Biochemist: The target is CcmA, a bacterial cell shape determination protein.

Target sequence: MKSESDLKIEKLLKKGVKIPNPESIEIGPEVDTNRISGDGVVIYSGCKIFGRSMLILQGSILGYEGPVTIESCQIGPHVELKGGFFRNAVFLKKSSMGSGANVREGTILEEESSGRPPRL

Starting nanobody, numbered sequentially along the chain: QVQLQESGGGLVQAGDSLRLSCTTSGSTSRITLIGWFRQAPGEEREFGASILDNGNTNYADSVKGRFTISRDNAKNTVYLQMNSLKAEDTAVYYCAALVLTDSVRGNYDVYWGQGTQVTVSS

This is the structural model for those sequences.
């Protein structure tokens, strides 16, 4: 029996997303797979991806050093999130098209609680 | 293919409000996201707020509740309303667009404006 997450993972694989361990990742019900590029994107083991505003553009790599959980982030071209938790953030890597500034932009958010990390 | 121009920056007092504008031109129908970013002297550029083509908005925690991003499609303009300004909001504010540049391959590029200075006196 295939979950909605499993169906989304199949769509991502068919469009070219590299997912070395597809059974280990989770794609939330609000994630639009049309907003995840199939060009050069890699999602490593244990990553969890949630939220209606999720955008992952070409060449971006998630979870090489450890699982990434992301929610409602916009991940611009050629961004690497090596592991951790990210929410409500935009990560951009300046291309060579603009005013000439090469600036890596992003906000890394960690949820704080009464001395304990959030449980996922 | 897409040009962005910021305006509305200036010198204000702490507690004041200011509205920035980001006007886009060129191939604007392919814009997927417009975002506002800021860079204080000696610091890296950081995210402030963004709006997607479907209307969804996102804010950095440091500005949530004080800044509001909005869009006027008739004017090809995205606004950043900044209320309750603090000295720490002093920065050059940039708008940027994520644009579909190759519909066959599905590739996107980032285009940046030149920036507008916001200075908040304490």

Structural biologist: Every structure and effect on binding here is a model's prediction, at best a reasonable guess, and none is a measurement.

Biochemist: The first mutant has S50->D and N58->D in the binder's CDR2. What do the original residues touch?

Structural biologist: The starting nanobody can't be placed reliably on the target, so none of its residues has known partners. Predicted binding is reduced. The placement stays uncertain, and I can't blame either new negative charge individually.

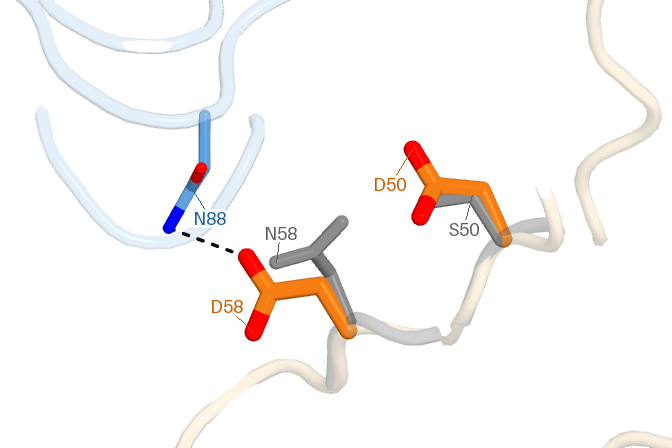
S50->D and N58->D overlaid near target N88, with old side chains in gray, new ones in orange and target residues in blue. In every panel, a dashed line is a polar contact in that particular model; the text follows the consensus of the predictions, so the two can differ.

Biochemist: What about N58->Y with Y108->F in CDR3, again from the start?

Structural biologist: This pair underperforms in silico. One substitution adds an aromatic ring and the other removes a hydroxyl, but no dependable binding mode appears to separate their effects.

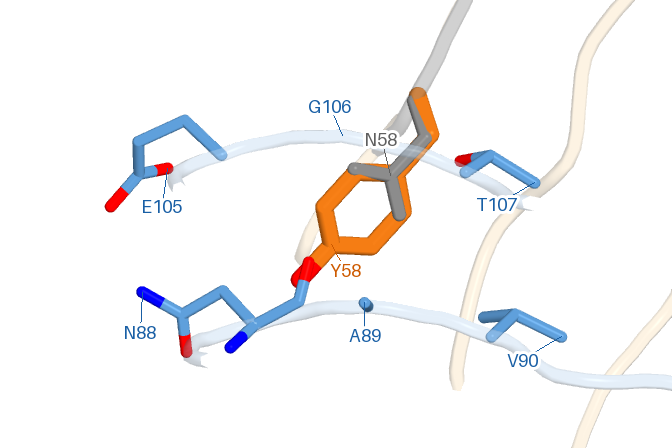
N58->Y overlaid near target N88, V90 and T107.

Biochemist: And S50->R alone?

Structural biologist: It is predicted to be deleterious. A long, positive side chain replaces a small polar one, and the nanobody still finds no definite position.

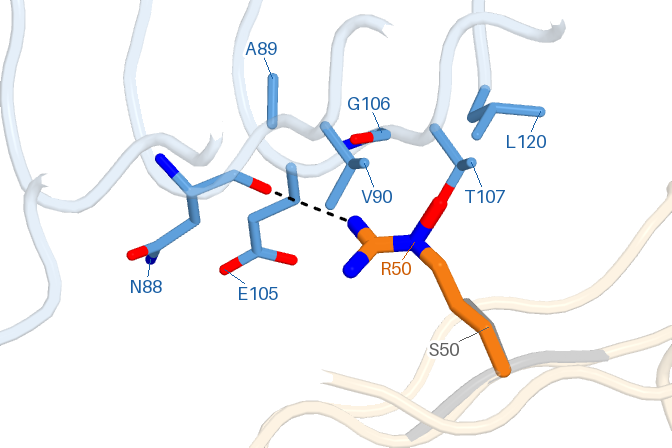
S50->R overlaid near target N88, V90 and E105.

Biochemist: How do L52->Y and N56->S fare together in CDR2?

Structural biologist: They give a predicted loss. Position 52 grows while 56 shrinks, but the complex is too uncertain to say which matters.

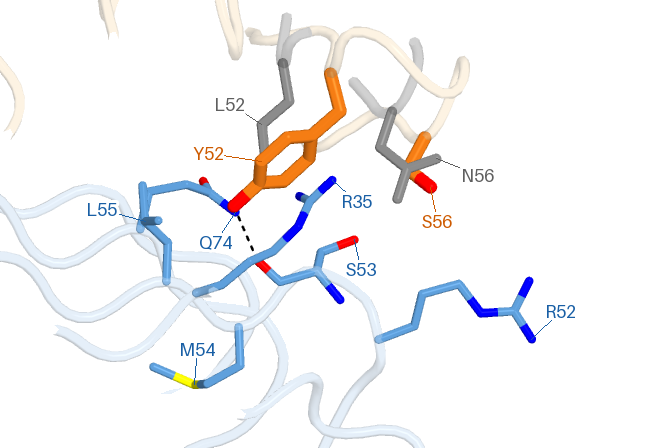
L52->Y and N56->S with target R35, R52, S53 and L55.

Biochemist: Suppose N58->D is paired with Y111->K, at the end of CDR3.

Structural biologist: That is expected to reduce affinity. Two neutral side chains become charged, and neither gains a partner I could trust.

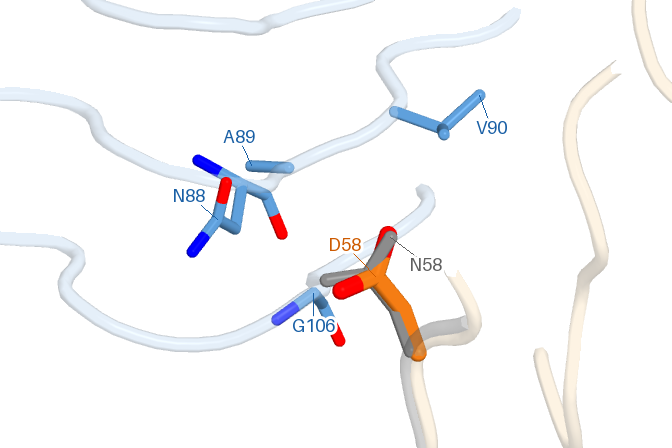
N58->D overlaid near target N88, A89 and V90.

Biochemist: What happens with T32->R in CDR1 and D53->G in CDR2?

Structural biologist: Predicted binding falls. Together they make the binder more positive, but with the docking unresolved I can't tie the loss to charge.

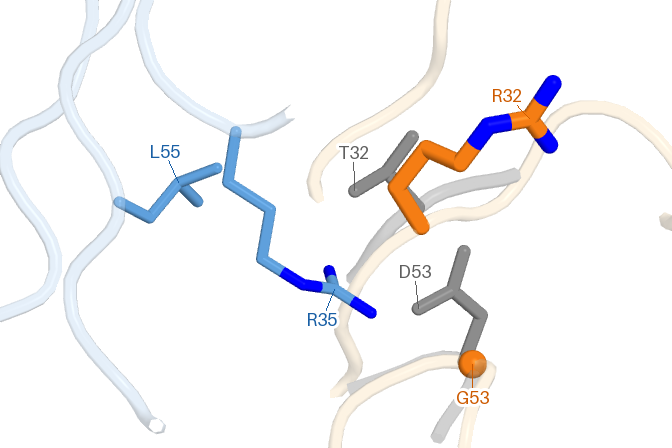
T32->R and D53->G with target R35 and L55.

Biochemist: And D53->N with N107->Y in CDR3?

Structural biologist: The starting design outperforms this mutant in silico. It gives up an acid and gains a ring, with no credible interface to explain the result.

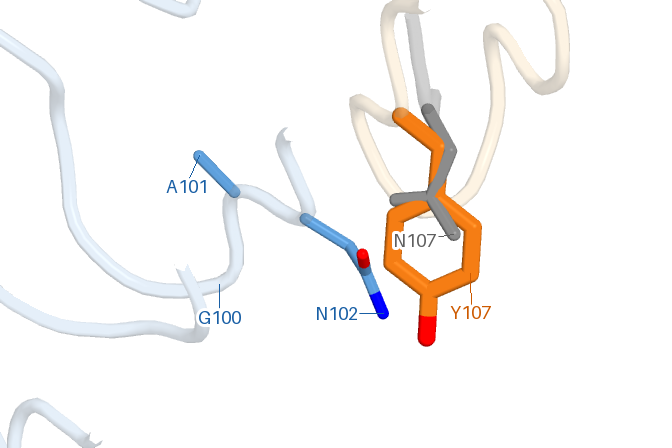
N107->Y overlaid near target G100, A101 and N102.

Biochemist: What does L52->R do by itself?

Structural biologist: Trading that hydrophobic side chain for a charged one is a predicted loss, and the binding site remains undefined.

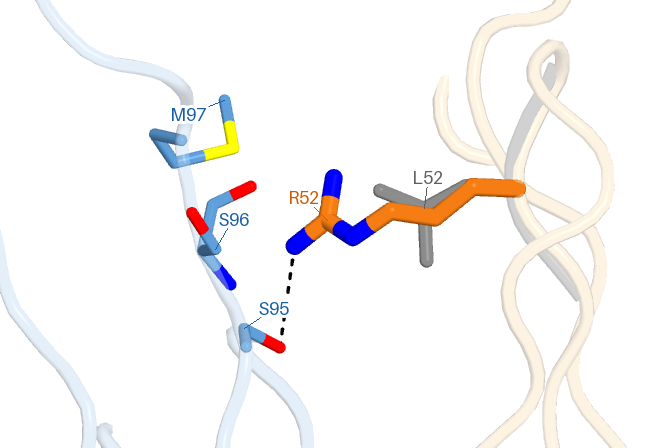
L52->R overlaid near target S95, S96 and M97.

Biochemist: And L52->N, which is polar but closer to leucine in size?

Structural biologist: Also deleterious in the prediction, with no reliable placement. Perhaps the position prefers an aliphatic side chain, though I have no contacts to support that.

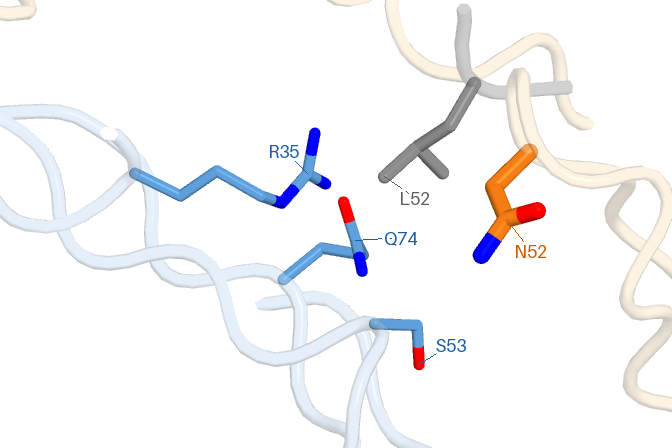
L52->N with target R35, S53 and Q74.

Biochemist: Next are I34->V in CDR1 and T101->V in CDR3, neither with known partners.

Structural biologist: Predicted binding is improved, making this the best design so far. The nanobody now takes up a definable position, yet neither valine keeps a consistent contact with the target. One substitution removes a carbon and the other swaps a hydroxyl for a methyl. They may act through loop shape, but I can't divide the credit.

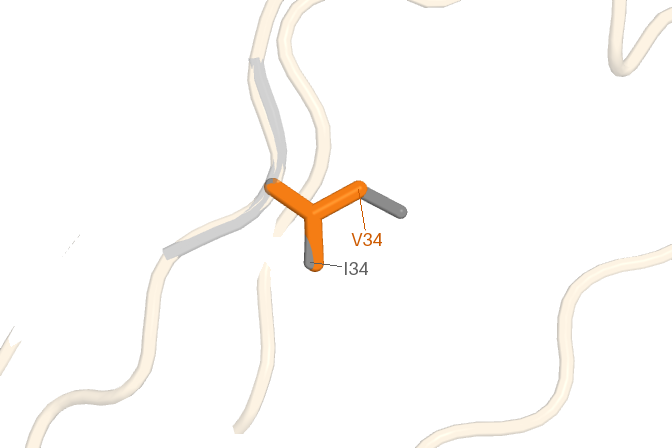
I34->V overlaid, with no target residue close enough to be drawn.

Biochemist: Keeping both, what about L98->V in CDR3?

Structural biologist: Binder L98 rests against target L57. Shortening it is expected to enhance affinity, so V98 is carried forward. It still meets L57, and the contacts around it reorganize. Binder R105 gains a backbone-to-backbone hydrogen bond with target G38, the backbone of binder G106 bonds to target S37, and binder N107 settles against target D39.

Biochemist: Is anything given up?

Structural biologist: Three hydrogen bonds go: binder S50 to target Q74, binder N58 to the backbone of target S72, and the backbone of binder D61 to target E105. My inference is that the shorter side chain lets CDR3 lie closer along the target loop from S37 to D39, which outweighs those losses.

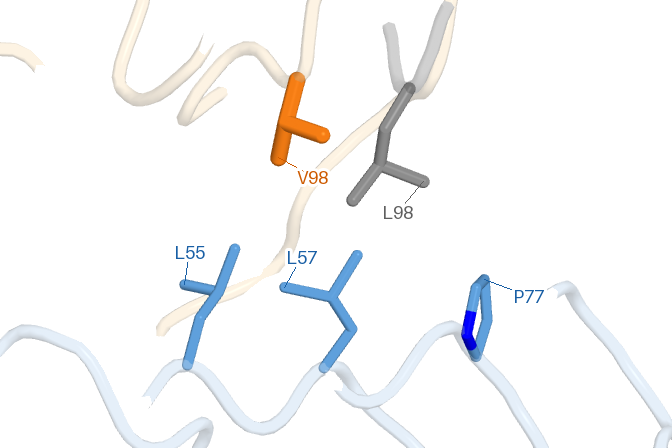
L98->V with target L55, L57 and P77.

Biochemist: On that background, how do L33->Y in CDR1 and N58->S do?

Structural biologist: Binder L33 lies against target Q74, and binder N58 only grazes target S53, S72, Q74 and N88. The predicted loss is large, and the nanobody can no longer be placed with confidence. Tyrosine might crowd the site, or serine might be too short, but the pair doesn't tell us which.

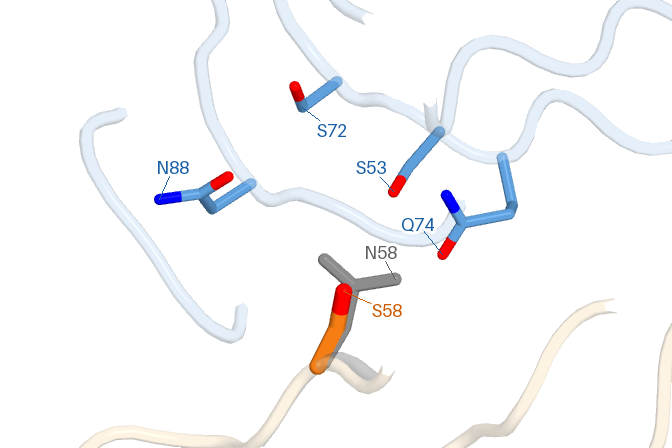
N58->S overlaid near target S53, S72, Q74 and N88.

Biochemist: What about G106->L in CDR3?

Structural biologist: The glycine's backbone hydrogen-bonds to target S37. Leucine is predicted to be strongly deleterious, and the defined binding mode disappears. Glycine allows close approach and backbone angles that other residues resist, so leucine plausibly clashes or bends the loop away.

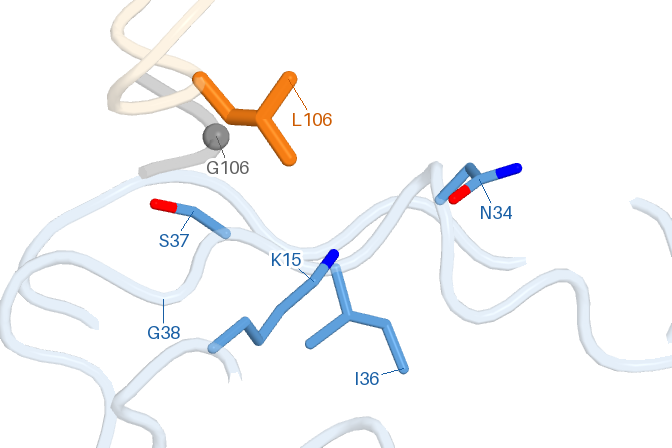
G106->L with target K15, N34, S37 and G38.

Biochemist: And T32->S, which removes just a methyl group?

Structural biologist: Binder T32 makes only glancing contact with target R35 and L55. Predicted binding is sharply reduced, and the placement becomes unreliable. Such light contacts don't explain that; threonine's branching may help hold CDR1 in shape.

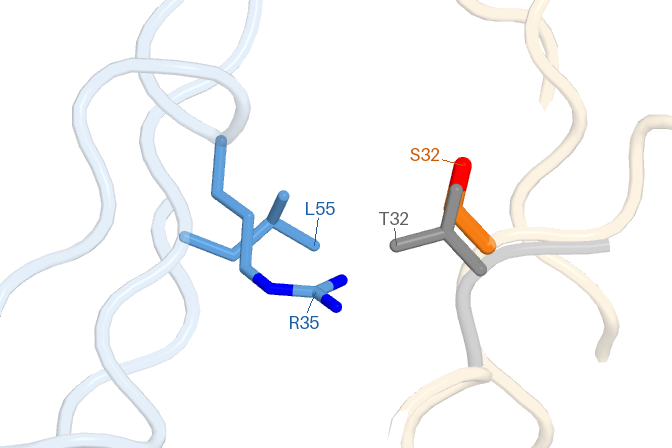
T32->S with target R35 and L55.

Biochemist: What does Y108->M do to the best design so far?

Structural biologist: Binder Y108 sits against target L55 and L57, hydrogen-bonds to the backbone of target N34, and uses its own backbone to bond with target Q58. The mutant underperforms badly in silico. Methionine keeps both leucine contacts and the Q58 bond and reaches target R35, but the N34 bond is gone and the nanobody shifts. A flexible chain probably can't brace this spot as a flat, rigid ring does.

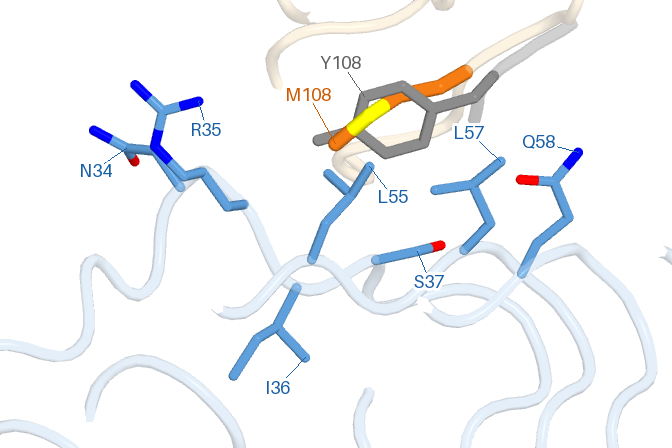
Y108->M with target N34, R35, L55, L57 and Q58.

Biochemist: How about N54->D in CDR2?

Structural biologist: Binder N54 just brushes target R35 and R52. The substitution is a predicted gain and joins the best design so far. Aspartate forms salt bridges with both arginines, and binder N58 picks up a hydrogen bond to target S53. The likely reason is charge complementarity: a side chain of nearly the same shape now offers a negative charge to two positive neighbors.

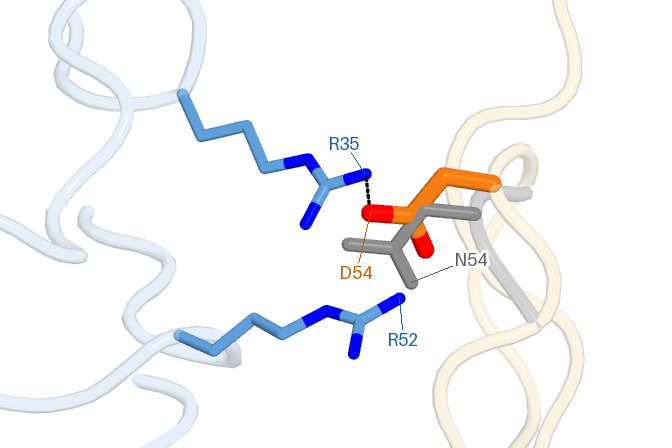
N54->D with target R35 and R52.

Biochemist: With D54 in place, what does N58->Y do alone?

Structural biologist: It replaces the asparagine that now bonds to target S53, and is expected to reduce affinity greatly. Tyrosine leans on target S53, S72 and N88, but that hydrogen bond is lost. Binder D54 also loses its salt bridge to target R52, and binder V98 its contact with target L55. The ring seems to make room for itself at the expense of more useful interactions.

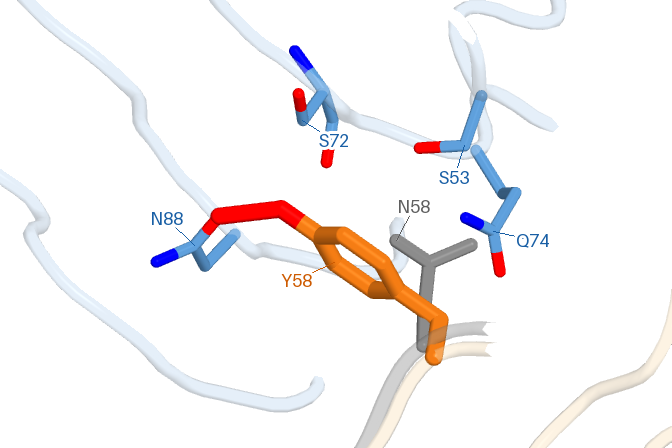
N58->Y with target S53, S72, Q74 and N88.

Biochemist: And Y108->F alone, on the design with D54 and N58?

Structural biologist: Here binder Y108 touches target L57 and keeps its hydrogen bonds to the target's N34 backbone and Q58. Phenylalanine is predicted to be beneficial, so it stays. The N34 bond goes, but the ring nestles against target R35, S37 and L57, with the backbone bond to Q58 intact.

Both methionine and phenylalanine lack the hydroxyl, so I infer that the ring is what matters here. This substitution also appeared in a losing pair, but that was with N58->Y and on the starting sequence.

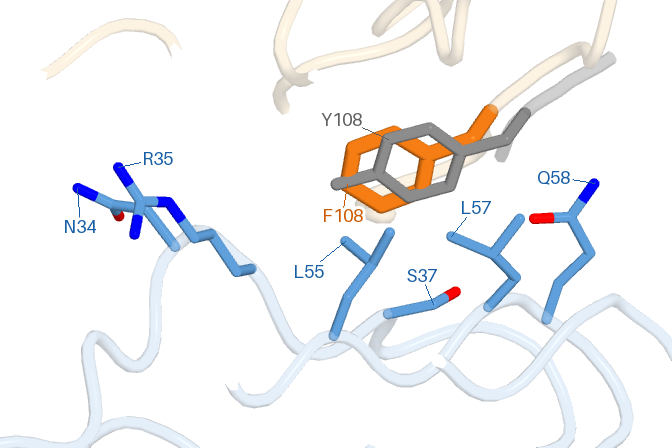
Y108->F with target N34, R35, S37, L55, L57 and Q58.

Biochemist: Which design is best overall?

Structural biologist: The one combining I34->V, T101->V, L98->V, N54->D and Y108->F. It far outperforms the start in silico, and its interface is predicted with confidence.

Final sequence: QVQLQESGGGLVQAGDSLRLSCTTSGSTSRITLVGWFRQAPGEEREFGASILDDGNTNYADSVKGRFTISRDNAKNTVYLQMNSLKAEDTAVYYCAAVVLVDSVRGNFDVYWGQGTQVTVSS

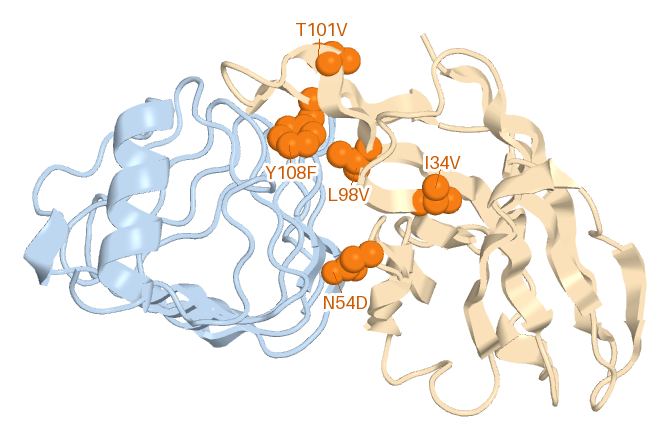
The whole final complex, with the target in pale blue, the binder in pale orange and the side chains that differ from the start as orange spheres.

Biochemist: So what does this target want from a binder?

Structural biologist: The predictions favor acidic side chains in CDR2 facing the target's arginines. Binder D53 pairs with target R35, and binder D54 with both R35 and R52. Beside them, binder L52 lies against target R35 and S53, and a compact, polar N58 bonds to S53.

In CDR3 they favor a small hydrophobic residue at 98 against target L55 and L57, and an aromatic ring at 108, with phenylalanine preferred. Between these, binder R105, G106 and N107 follow the target loop from S37 to D39, using backbone hydrogen bonds, a salt bridge from R105 to D39 and a hydrogen bond from N107 to D39. The two valines at binder 34 and 101 appear to help indirectly.

The framework contributes too, though no mutant tests it. Binder F37, F47 and W112 cover a largely hydrophobic patch formed by target V90, L92 and T107, while binder D61 sits close to the like charge of target E105.

Biochemist: And what should be avoided?

Structural biologist: The predictions argue against bulk at binder 58 or 106, a flexible chain in place of the ring at 108, and arginine or asparagine at 52. They also favor leaving binder T32 as threonine, however little of the target it touches.